Client: The target is an archaeal sterol carrier protein: MVNFPSDEWIHIFKEELNKNKTYEDVAKDWEGDFLFVITPDEGLKDEVVFYIDLWHGKCRDAYLVKGEKQAKFVFKGPFSNWKKVILKELDPIRGLIRGLFTVDGDSRVILDQAKAAQELVNTASTIPVVF

The starting minibinder is: SKKKREFSKEEEEENQEIFNEAQKEFMEYMRERWRKRGGGKNPDPFADYTKEEDDEAFELFLEFYEEKRRERA

Backbone model:
């Protein structure tokens, strides 16, 4: 069991994502890196930011950001909504259109990525976590 | 591949504005539809949706998005 969110979690996520053959197939044409911003609420005292470099069906790098970092996309929302995504209670694309997450970057491009987003969540949900 | 289209920074900003407008109008429509169907003050009008209803709502959002895109053309 690992804490979510944590540095250990994002490194395990990278390893598991690179083993996911379905993700590799559905995301084979994707080029773009992300900041995943987990904002505080009752379950989280301090903001946590992950950097994740997604490229042609692989995760090339993933780590917890401690300073300034830029990425092509910034996907942001409160911890409680991220928890629902990890538990497969909220689809991240559905959350985006409902205003439960925000994205900086070309949101039109994100809307085309439902299958890739599903496999990111499928991978995340396989990691035993403590919230 | 067919997914290699890139947008300029200005186009990306416009796409985000279109998305935000469509999302606001979509949510207003969905909340009003929920009330007309006898729904309470549930803060999430999607709470009782089946997967099929969720998929239909997503397709409806895309119609709001395309309408807003055409208005800016």

Consultant: All structures and effects here are model predictions, with no experimental test behind them.

Client: What does D55N do? The binder's Asp55, in helix 2, forms a salt bridge with the target's Arg94.

Consultant: Predicted affinity holds steady, so the starting design remains the current lead. Asn55 hydrogen-bonds to Arg94, suggesting that a neutral polar partner suffices here.

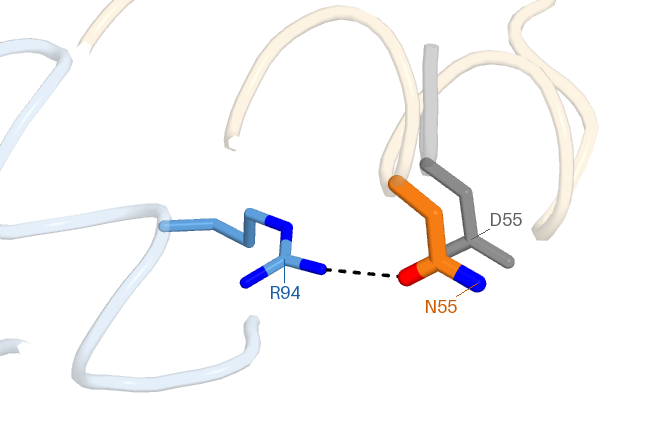
D55N beside the target's Arg94, with the old side chain gray, the new one orange and target residues blue. The close-ups each come from a single predicted structure, whose polar contacts are dashed; only those that persist from model to model count as bonds in the text.

Client: And Y65A? Tyr65, also in helix 2, rests against the target's Arg108 and Leu111.

Consultant: Predicted affinity rises, and this mutant becomes the current lead. Ala65 makes no lasting contact, and the binder's Phe61 loses Leu111. However, the binder's Phe7 and Arg69 now meet Arg108, and its Phe58 reaches the target's Ile97. Removing the bulky ring may let other side chains settle better.

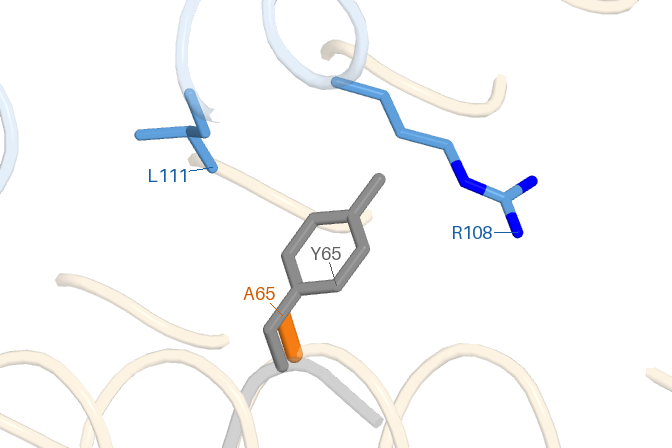
Y65A with the target's Arg108 and Leu111.

Client: The binder's loop residue Phe46 lies against the target's Arg98. How does F46L fare?

Consultant: It brings a predicted loss and is dropped. Leu46 still touches Arg98, but that arginine's salt bridge switches from the binder's Asp54 to its Asp44. A flat aromatic ring probably positions arginine better than a branched side chain does.

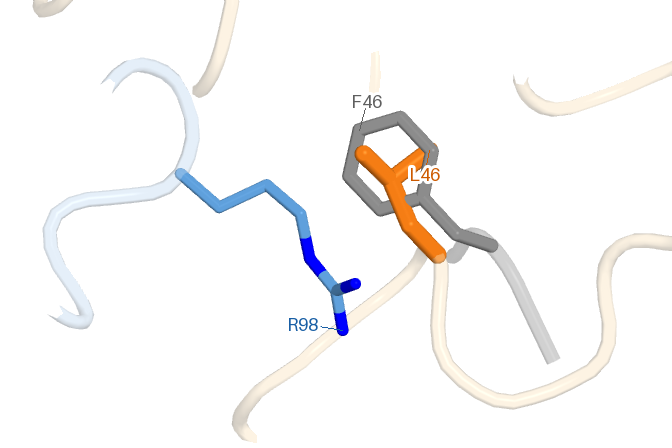
F46L beside the target's Arg98.

Client: What about K4N with W34H? The binder's loop residue Lys4 touches the target's Glu31 and forms a salt bridge with it. Trp34, in helix 1, has no stable target contact.

Consultant: The modelled interface improves, and both mutations join the current lead. Asn4 makes a backbone-to-backbone hydrogen bond with the target's Asp29, leans on Trp30 and hydrogen-bonds to Glu31's backbone. This may anchor the loop better than a flexible lysine, though neither mutation can be credited alone.

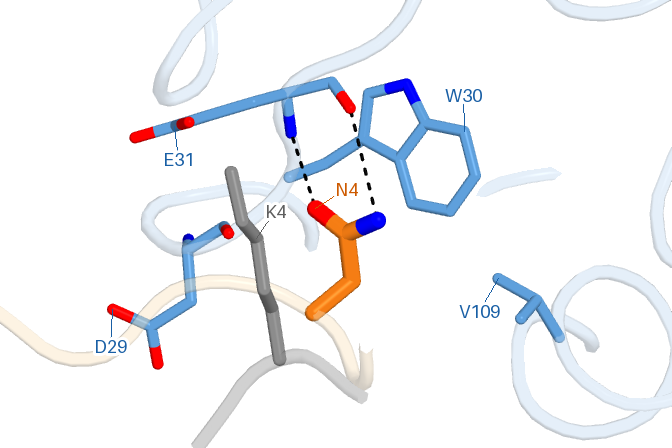
K4N with the target's Asp29, Trp30, Glu31 and Val109.

Client: In the same binder loop, Arg5 sits near the target's Arg108, another positive charge. What happens with R5G?

Consultant: Predicted binding is about the same, so Arg5 stays. Glycine makes no lasting contact, but the binder's Lys2 now approaches Arg108, perhaps trading one repulsion for another. The loop also gains contacts with the target's Asp112 and Lys72, while its Phe7 loses the target's Asp106.

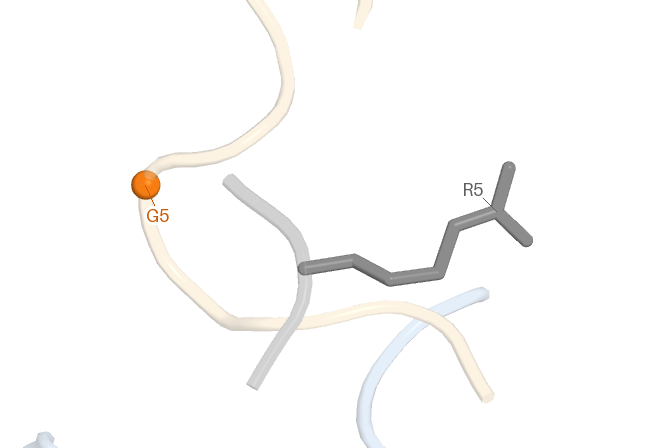
R5G, with the old binder laid onto the new pose.

Client: And F7Y? The binder's Phe7 reaches from that loop to the target's Asp106, Arg108 and Val109.

Consultant: There is no clear predicted change, and Phe7 is kept. Tyr7 holds Arg108 and Val109 and adds a hydrogen bond to Arg108, which may offset the lost Asp106 contact.

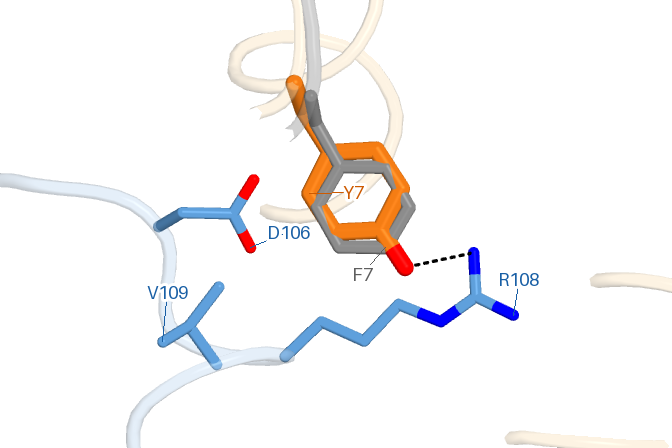
F7Y among the target's Asp106, Arg108 and Val109.

Client: Asp54, in binder helix 2, touches the target's Arg94 and forms salt bridges with it and Arg98. What does D54R do?

Consultant: Predicted affinity falls sharply, and the mutant is discarded. No reliable binding arrangement emerges. The likely cause is a positive charge replacing the acid that paired with both arginines.

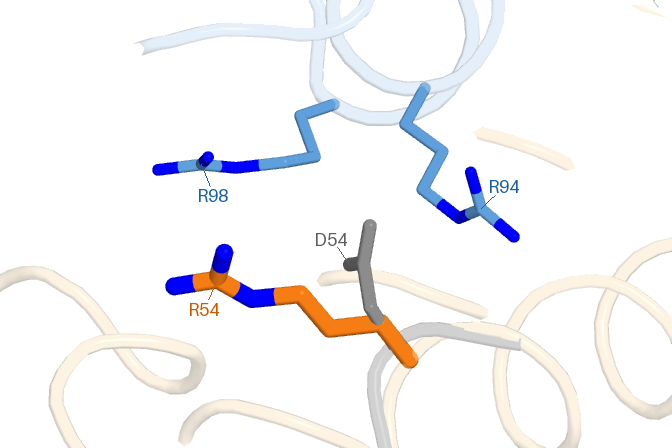
D54R with the target's Arg94 and Arg98.

Client: What about E12K? Glu12, in binder helix 1, touches the target's Asp106 despite their shared negative charge.

Consultant: This mutant is predicted to bind more weakly, so Glu12 stays. Lys12 still touches Asp106 but forms no salt bridge, and the binder's Gln16 loses its hydrogen bond to the target's Val103 backbone. Disturbing that neighbor may outweigh any relief from repulsion.

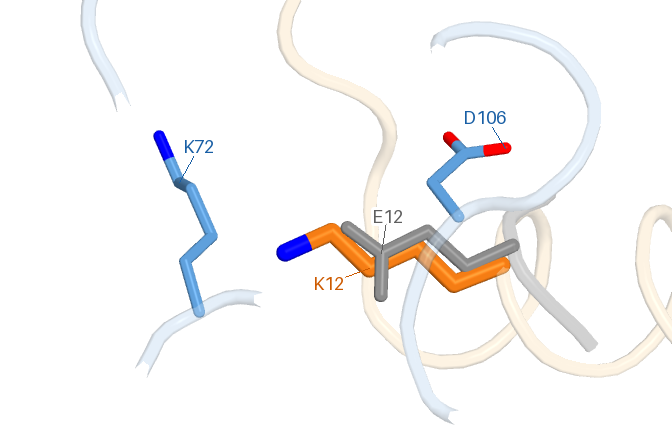
E12K with the target's Lys72 and Asp106.

Client: Phe61, in binder helix 2, presses against the target's Ile97. How does F61K turn out?

Consultant: The predicted loss is large, and the current lead stands. The mutant cannot be placed on the target with confidence. A charged lysine probably suits this hydrophobic surface poorly, since burying a charge is costly.

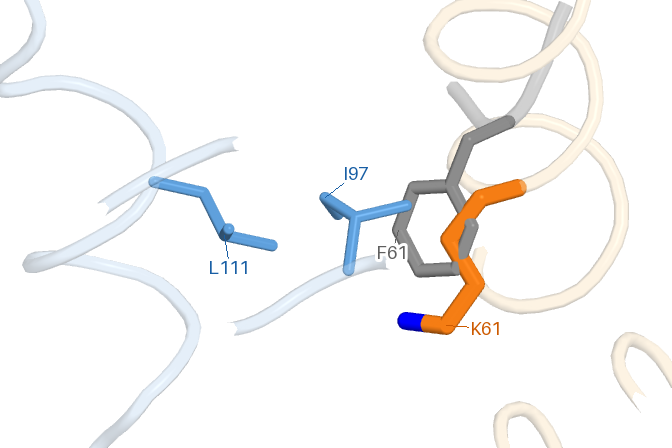
F61K with the target's Ile97 and Leu111.

Client: And N15F? Asn15, in binder helix 1, hydrogen-bonds to the target's Asp106 and touches both it and Arg108.

Consultant: The modelled interface deteriorates badly, so Asn15 is retained. Phe15 keeps only Arg108. The binder's Phe7 and Phe19 also lose the target's Val109 and Ser107, respectively, and its Gln23 loses a hydrogen bond to the target's Ile97 backbone. The ring cannot replace asparagine's hydrogen bond and probably displaces its neighbors.

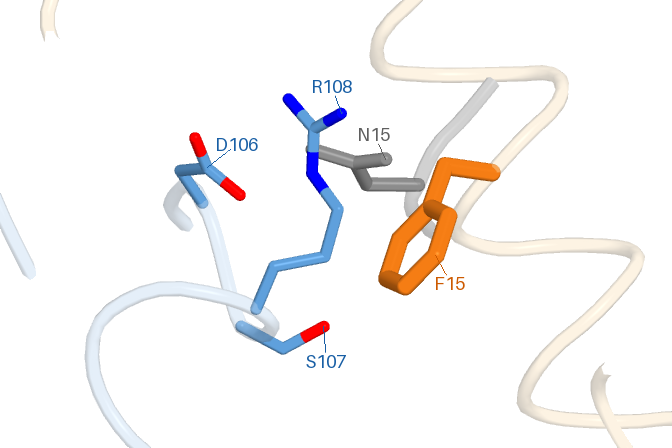
N15F with the target's Asp106, Ser107 and Arg108.

Client: What about F7R with F26L? The binder's Phe7 covers the target's Asp106, Arg108 and Val109, while Phe26, in helix 1, meets the target's Ile97.

Consultant: Predicted affinity falls steeply, and neither is kept. Arg7 finds no stable contact and Leu26 only grazes Ile97, although the binder's Asp54 gains a backbone hydrogen bond to the target's Arg94. Losing either ring could matter, as could repulsion from Arg108, but the effects cannot be separated.

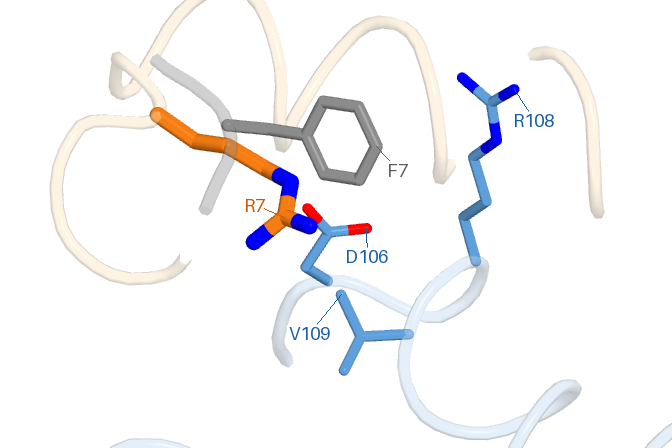
F7R with the target's Asp106, Arg108 and Val109.

Client: Returning to the binder's Phe61, against the target's Ile97, what does F61M give?

Consultant: A predicted loss, milder than with lysine, so Phe61 stays. Met61 still reaches Ile97. Hydrophobic character seems to preserve the contact, while a broad, rigid ring probably fits best.

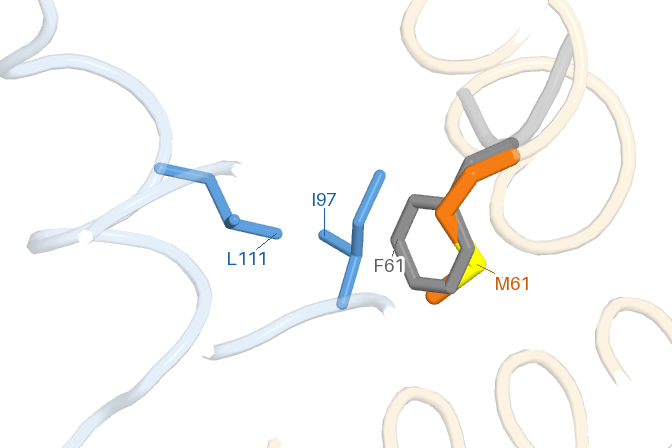
F61M with the target's Ile97 and Leu111.

Client: The binder's loop residue Lys2 just brushes the target's Asp29. What about K2A?

Consultant: Predicted affinity is essentially unchanged, and the current lead stands. Ala2 hydrogen-bonds to Asp29 through its backbone, which suggests the side chain matters little.

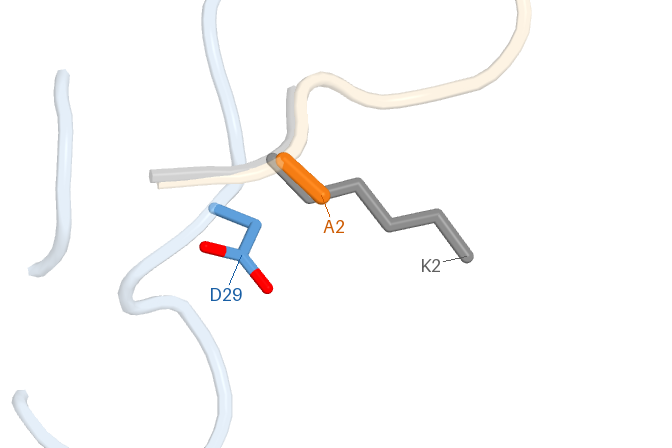
K2A beside the target's Asp29.

Client: And Y49L? Tyr49, in the loop between the binder's helices, has no lasting target contact.

Consultant: The mutant is predicted to bind more tightly and becomes the current lead. Leu49 has no lasting contact either, so the contacts don't explain the gain.

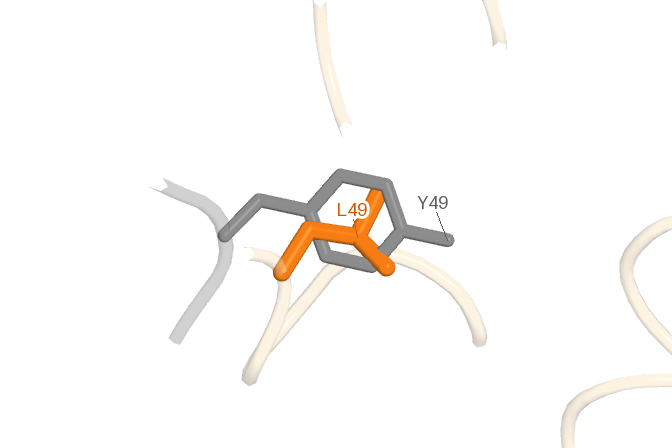
A close-up of Y49L in the binder.

Client: In this lead, Glu12 forms a salt bridge with the target's Lys72 and still touches Asp106. What does E12N do?

Consultant: It causes a large predicted loss and is dropped. Asn12 keeps Asp106 but loses the salt bridge, and the binder's Gln16 loses a hydrogen bond to the target's Ser107. Both replacements of Glu12 disturb Gln16, so glutamate may help align this stretch of helix.

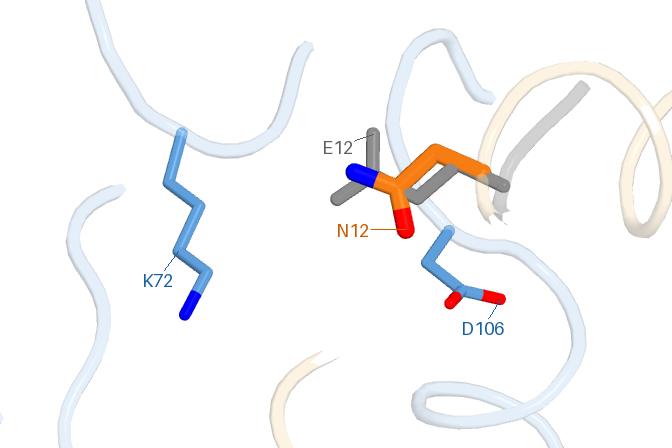
E12N with the target's Lys72 and Asp106.

Client: What about A47M? The binder's loop residue Ala47 makes no stable target contact.

Consultant: Predicted binding stays level, and Ala47 remains. Met47 doesn't engage the target either, so its extra length apparently adds nothing.

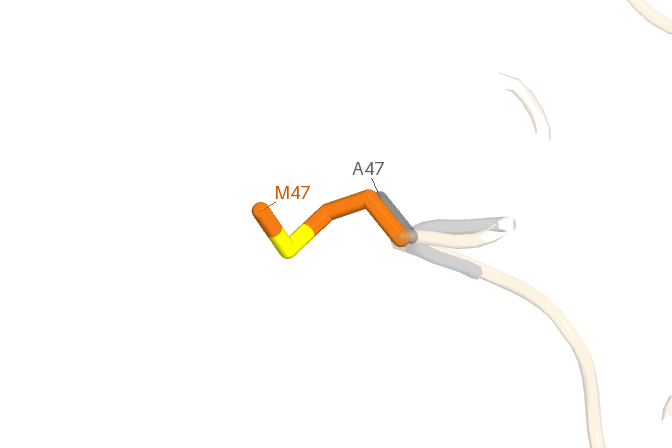
A close-up of A47M in the binder.

Client: Which design comes out best overall?

Consultant: The one carrying K4N, W34H, Y49L and Y65A. It is predicted to bind far more tightly than the start, with a confidently modelled interface.

Its sequence is: SKKNREFSKEEEEENQEIFNEAQKEFMEYMRERHRKRGGGKNPDPFADLTKEEDDEAFELFLEFAEEKRRERA

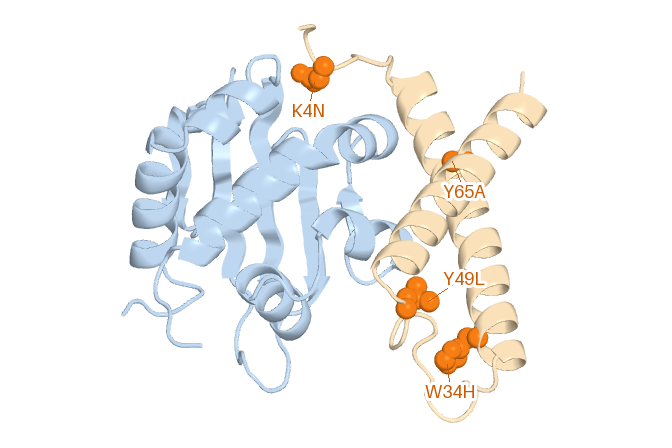
The final complex, with the target pale blue, the binder pale orange and side chains that differ from the start as orange spheres.

Client: So what does this target want from a binder?

Consultant: The predictions favor aromatic rings around the target's hydrophobic Ile97, supplied by the binder's Phe19, Phe26, Phe58 and Phe61. Of these, only Phe61 is mutated alone, and it beats both methionine and lysine. Rings are also favored against the target's arginines: phenylalanine at binder position 46 for Arg98, and phenylalanine or tyrosine at position 7 for Arg108.

Among the binder's polar positions, they favor an acid at 54 facing the target's Arg94 and Arg98, while 55 tolerates a neutral amide. Helix 1 does best with glutamate at 12 and a small hydrogen-bonding side chain at 15, alongside Gln16 and Gln23, which bond to the target's backbone. The binder's Asn4 engages the target from Asp29 to Glu31, though its predicted benefit is inseparable from W34H. Alanine at 65 and leucine at 49 are favored over tyrosine, even without steady target contacts.

The predictions argue against positive charge at binder positions 12, 54 and 61, a neutral amide at 12, a bulky ring at 15, and removing the rings at 7 and 26 together.